Substitutions in a minibinder against an At2g01680-like ankyrin repeat protein

The target is ankyrin repeat-containing protein At2g01680-like, from Malvoideae.

Target sequence: MEMIKLKPTFARKLNQAGLSPMHLAPQNDRTKAVLRLLRFDEGLVRVKGREDLTPLHHVVQTGNVDLLVKLLKVYPEAIADVTVRDETVFHLAVKNDMFEAFQVLVGWLIRSRHESAERWEKELLSWVDIDGNTVLHIASIRNRPQVC

Starting minibinder: SPEYKKLLKTIFYYMYLLNQPGLTEEQKRKIMFLMVASLDEYREYREQNPDEDDEYDEEDEEEEEEIELLRRRRR

All structures and binding effects described here are computed predictions, not laboratory measurements.

1. With F12H+V36R+E47D+E64Q, the binder is much less likely to bind than the starting design, by the model. No reliable pose emerges. Binder Val36 originally rests against target Phe102, Val135, Leu136 and Ala139, a hydrophobic pocket that probably suits arginine poorly, although the substitutions cannot be separated.

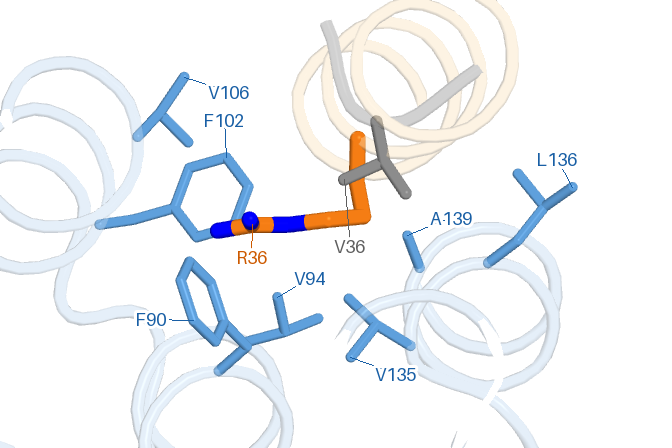
V36R is overlaid on the earlier pose near target Phe102, Val135 and Leu136, with the old side chain gray, the new one orange and target residues blue. The close-ups each come from a single predicted structure, whose polar contacts are dashed; some don't hold up in repeat predictions, and the text doesn't count them.

2. L8F+M15E+D40Q+E64A leaves predicted affinity about unchanged. Binder Phe8 keeps target Ile110 and adds Arg111, while position 15 exchanges target Val106 for the polar Gln103. Binder Gln40 stays on target Leu136, and Ala64 remains unengaged. Gains and losses may cancel, and the starting design remains the running best.

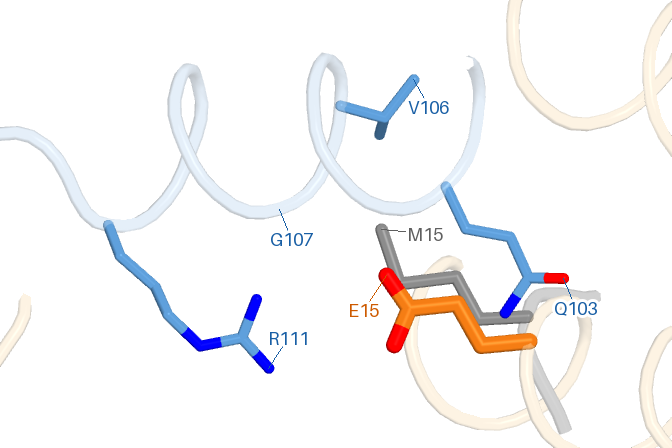
M15E is shown with target Gln103 and Val106.

3. The R46E+E63N design is predicted to bind more weakly. Binder Arg46 forms salt bridges with target Glu118 and Glu121; its replacement puts a negative charge beside both, and the pose shifts. Repulsion is the likely cause, since binder position 63 has no stable contact in either form.

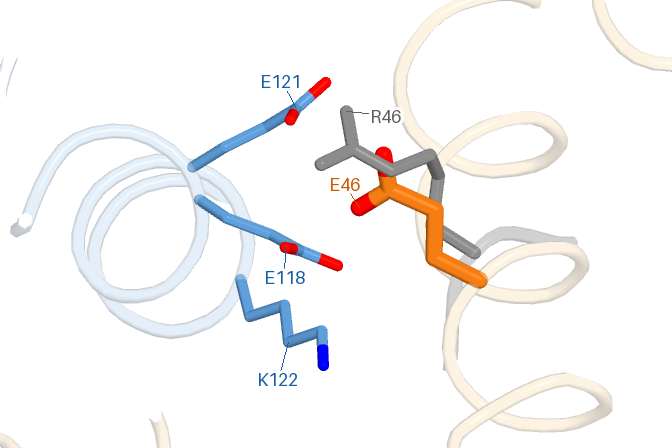
R46E is shown with target Glu118, Glu121 and Lys122.

4. E25K gives higher predicted affinity and becomes the running best. Binder Glu25 lies near the like charge of target Asp97, whereas Lys25 lies against target Phe99. Relief of repulsion and the added packing plausibly explain the gain. Elsewhere, binder Glu61 pairs with target Arg113.

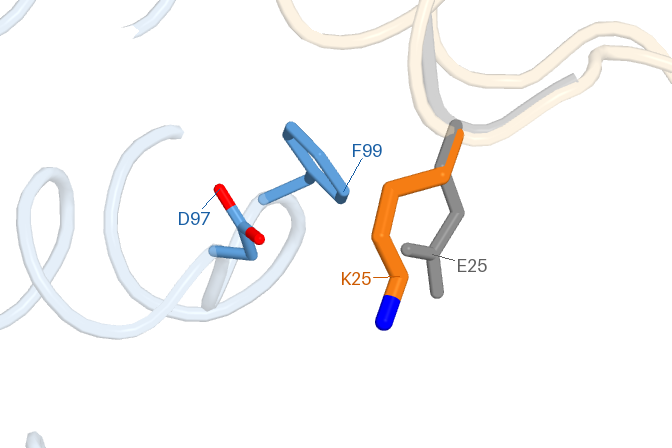
E25K is shown with target Asp97 and Phe99.

5. For E26D+E47Y, predicted affinity is lower than for the running best. Binder Asp26 only grazes target Asn143. Binder Tyr47 keeps target Lys122, reaches Glu118 and hydrogen-bonds to Glu121, but binder Arg46 loses its salt bridge to target Glu118. Extra contacts need not improve a design.

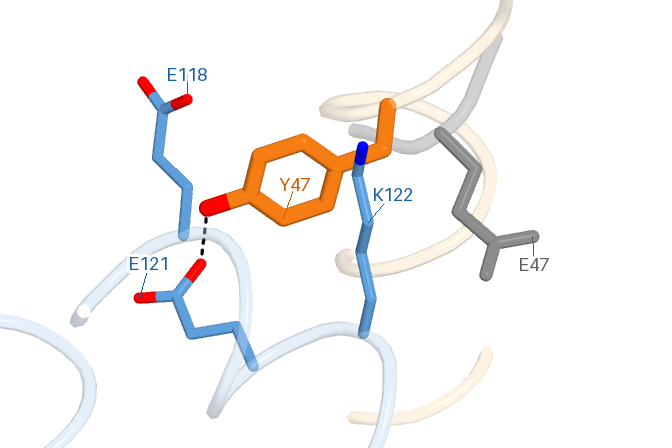
E47Y is shown with target Glu118, Glu121 and Lys122.

6. E26D alone makes little difference to predicted affinity and is not kept. The previously unengaged position again just brushes target Asn143. This points to E47Y as the cost in design 5. The bridge from binder Arg46 to target Glu118 disappears here too, so its loss does not explain that cost.

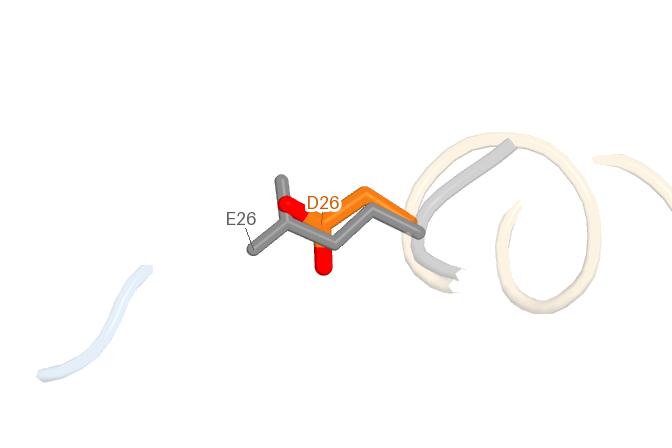
E26D is shown with no target residue close enough to draw.

7. D40V+E64M is predicted to bind more tightly and becomes the running best. Valine removes a binder charge beside the hydrophobic target Leu136, though it makes only light contact. Binder position 64, previously free, now settles on target Gly107 and Arg111. Binder Tyr56 also engages target Ile110 and Arg111, and binder Glu61 pairs with that arginine. Either substitution could be responsible.

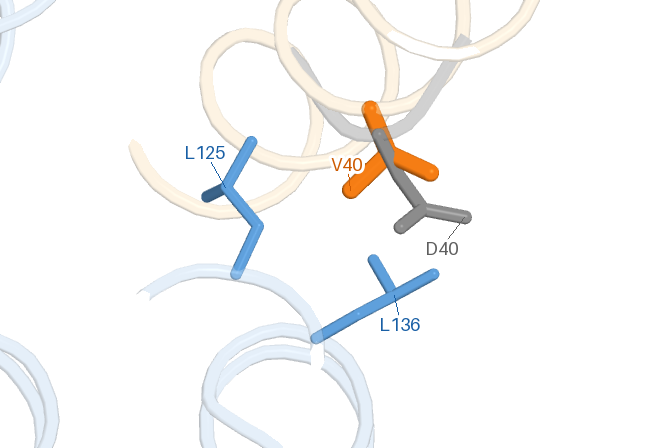
D40V is shown with target Leu125 and Leu136.

8. I11K+R46L has much lower predicted affinity. Binder position 11 still meets target Ile110, but now brings a charge to a hydrophobic contact, and binder Leu8 and Met15 lose their hold on target Ile110 and Val106, respectively. Binder position 46 gives up only a marginal contact with target Glu118, making the lysine the likelier cause.

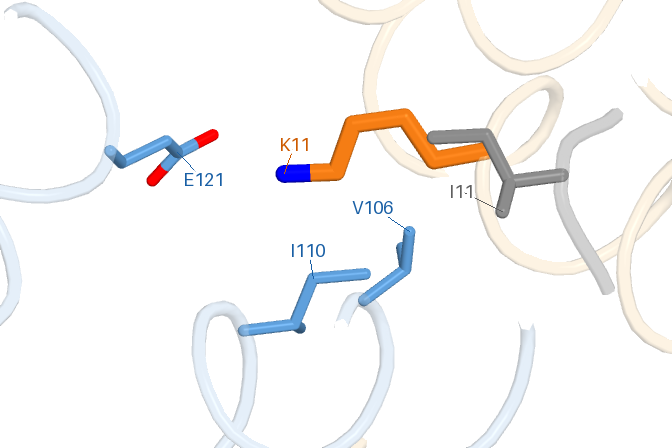
I11K is shown with target Val106, Ile110 and Glu121.

9. With R43Q, the design is about as likely to bind as the running best, by the model, and is not adopted. Binder Gln43 retains the arginine's contacts with target Glu121 and Leu125 and adds Lys122. A positive charge appears unnecessary here.

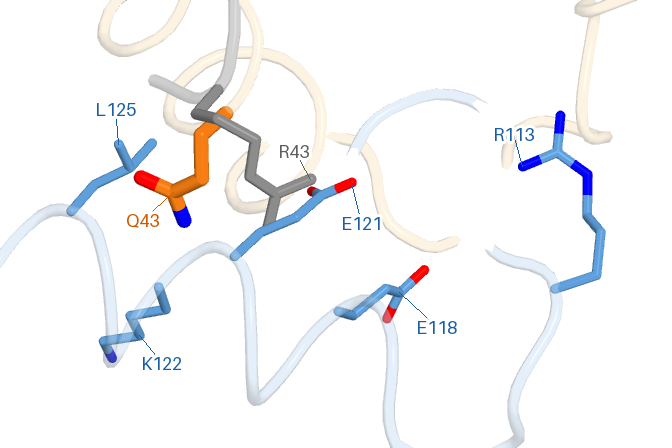
R43Q is shown with target Glu121, Lys122 and Leu125.

10. K28N+F33Q is predicted to bind much more weakly. Binder position 28 stays against target Phe99. Binder Gln33 gains hydrogen bonds to target Ser140 and Asn143 but loses the phenylalanine's contact with target Leu136. Polar bonds may be poor compensation for aromatic packing, though K28N could also contribute.

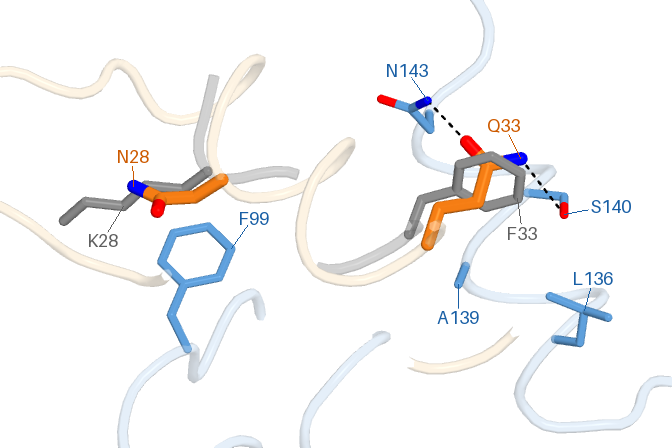
F33Q and K28N are shown with target Phe99, Leu136, Ser140 and Asn143.

11. Predicted affinity holds roughly steady with R29N, which is not retained. Binder Arg29 pairs with target Asp97 but sits near the like charge of target Arg142. Asparagine instead hydrogen-bonds to the Arg142 backbone, while binder Lys25 takes over Asp97, perhaps balancing the exchange.

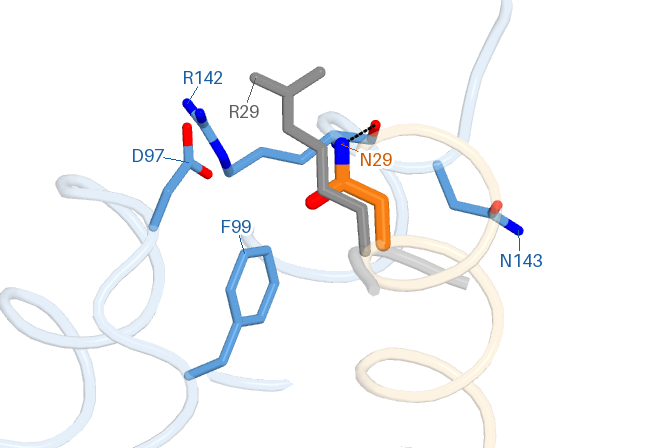
R29N is shown with target Asp97, Phe99 and Arg142.

12. M32F+R46F makes the design far less likely to bind, by the model. It yields no dependable pose. In the running best, binder Met32 fits among target Val94, Phe99 and Phe102, while binder Arg46 is peripheral. A rigid ring may not fit where flexible methionine does, but neither substitution is isolated.

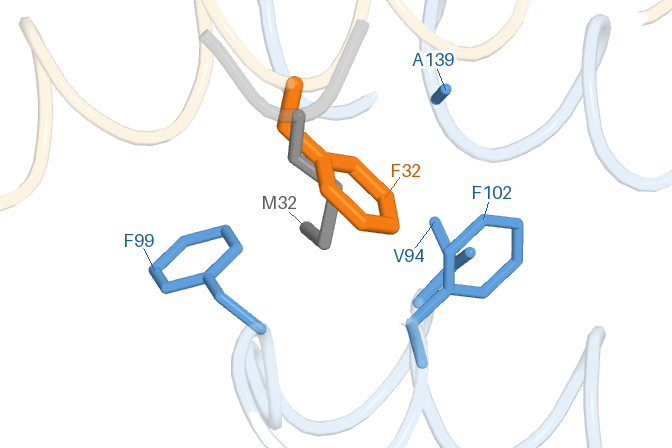
M32F is shown with target Val94, Phe99 and Phe102.

13. R46A leaves predicted affinity essentially level, and the running best stands. Only a faint contact with target Glu118 is lost. The arginine thus seems dispensable, which strengthens the suspicion of I11K and M32F in designs 8 and 12, although alanine cannot show how larger replacements behave.

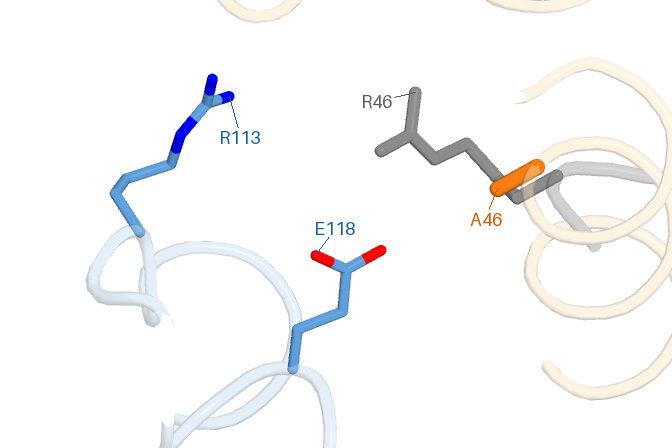
R46A is shown with target Arg113 and Glu118.

14. Predicted affinity is lower with Y56E. Tyr56, in a binder loop, lies on target Ile110 and Arg111, whereas glutamate finds no lasting partner. The salt bridge from binder Glu61 to target Arg111 also goes. Despite the nearby positive charge, this site apparently prefers a ring to an acid.

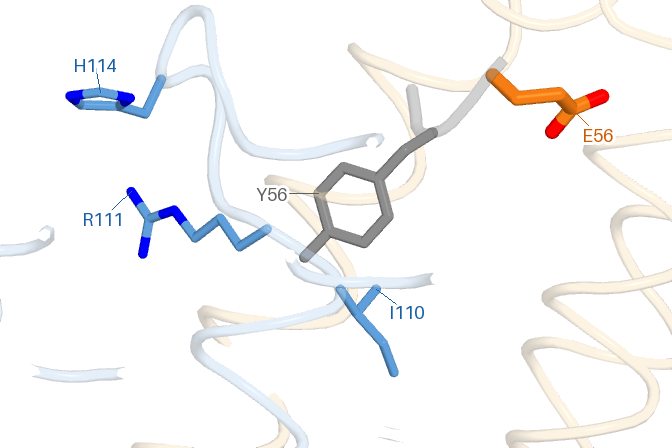
Y56E is shown with target Ile110, Arg111 and His114.

15. The R29H design is predicted to bind about as tightly as the running best and is set aside. Histidine keeps the contact with target Phe99 and hydrogen-bonds to target Asp97 and the Arg142 backbone, while binder Lys25 again pairs with Asp97. A neutral polar residue seems sufficient here.

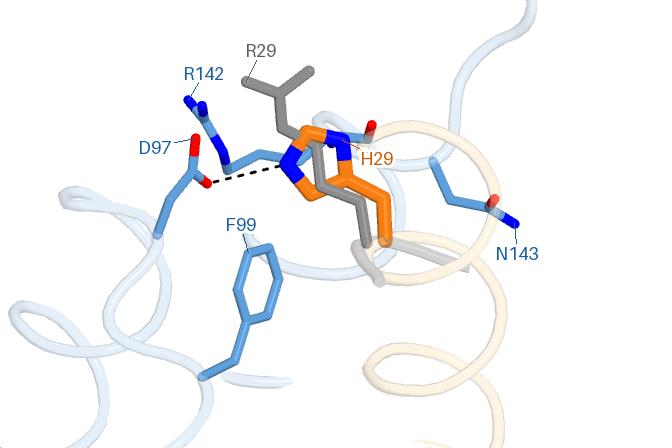
R29H is shown with target Asp97, Phe99 and Arg142.

16. N19T+E26T+R29E+V40W has far lower predicted affinity. Binder position 19 loses its hydrogen bond to target Gln103, Thr26 has no stable partner, and Glu29 brings a like charge to target Asp97. Binder Trp40 reaches target Leu125, Ser126 and Leu136, but binder Leu8 and Tyr56 leave target Ile110. Several of these changes could be harmful.

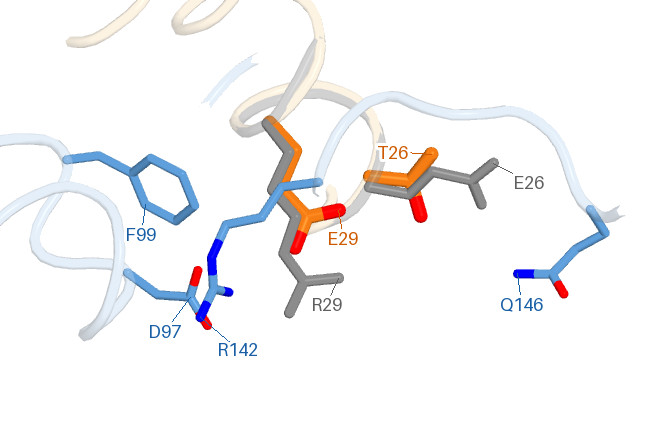
R29E and E26T are shown with target Asp97, Phe99 and Arg142.

17. With R46P, the design is predicted to bind much more weakly. The slight contact with target Glu118 vanishes, and binder Tyr56 and Glu61 both release target Arg111. Since alanine is tolerated, proline probably acts by distorting the binder's second helix and displacing what follows it.

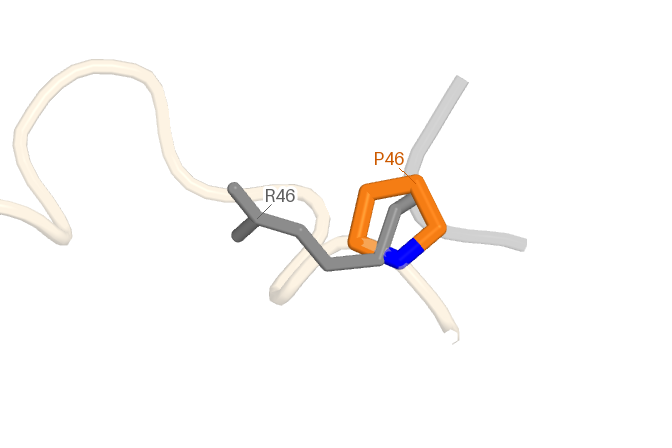
R46P is shown with the old binder overlaid on the new pose and no target residue near enough to draw.

18. K28W is much less likely to bind, by the model. Binder Lys28 lies against target Phe99, but tryptophan produces no trustworthy pose, so no new contacts explain the result. The bulky ring may simply lack room.

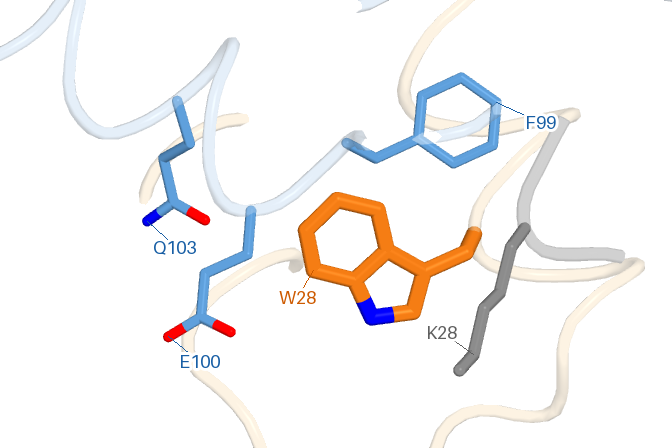
K28W is shown with target Phe99, Glu100 and Gln103.

19. L18M+R29N+V36W+R43Q gives higher predicted affinity and becomes the running best. Binder Trp36 retains valine's contacts with target Phe102, Val135 and Leu136, drops Ala139, and reaches Phe90, Val106 and Leu125. Binder Met18 stays on target Phe99, Asn29 on target Phe99 and Arg142, and Gln43 on target Glu121 and Leu125. As R29N and R43Q are each neutral alone, better filling of the pocket by tryptophan is the likeliest explanation, though it is not isolated.

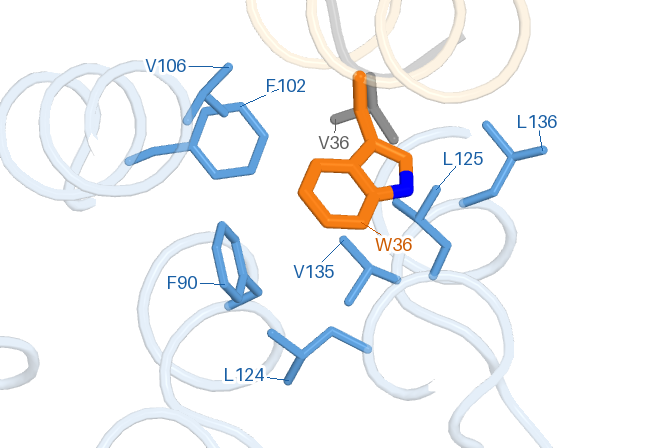
V36W is shown with target Phe90, Phe102, Val106, Leu125, Val135 and Leu136.

Design 19 is the best overall, with much higher predicted affinity than the start and a confidently modelled interface. It carries L18M+E25K+R29N+V36W+D40V+R43Q+E64M.

Final sequence: SPEYKKLLKTIFYYMYLMNQPGLTKEQKNKIMFLMWASLVEYQEYREQNPDEDDEYDEEDEEEMEEIELLRRRRR

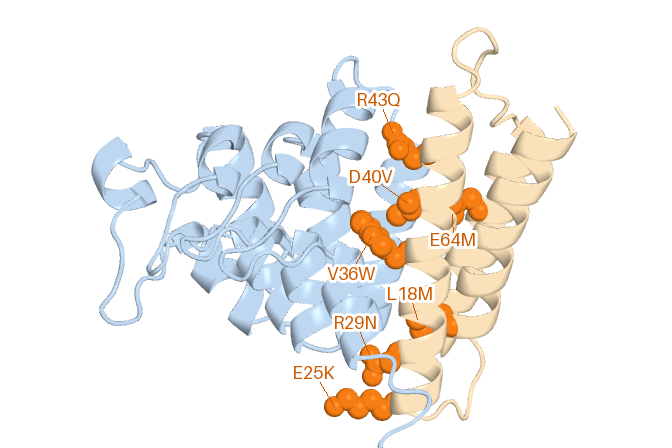
The final complex is shown with the target pale blue, the binder pale orange and side chains that differ from the start as orange spheres.

The predictions favor a hydrophobic core supplied by the binder's second helix: flexible Met32 among target Val94, Phe99 and Phe102, aromatic Phe33 over target Leu136 and Ala139, and large Trp36 in the pocket reaching target Phe90, supported by binder Met35 and Leu39. Target Ile110 is best covered by nonpolar side chains, here binder Leu8, Ile11 and Tyr56. Binder Val40 and Met64 help as a pair, and binder Asn19 supplies a hydrogen bond to target Gln103.

At the rim, the predictions favor lysine at binder position 25, beside target Asp97, and accept neutral polar residues at binder positions 29 and 43. In the binder, they disfavor acids facing target Asp97, Glu118 or Glu121, glutamate at 56, proline at 46, tryptophan at 28 and probably tyrosine at 47. On the weaker evidence of combined substitutions, they also disfavor charge at binder positions 11 and 36, a rigid ring at 32 and a polar residue at 33.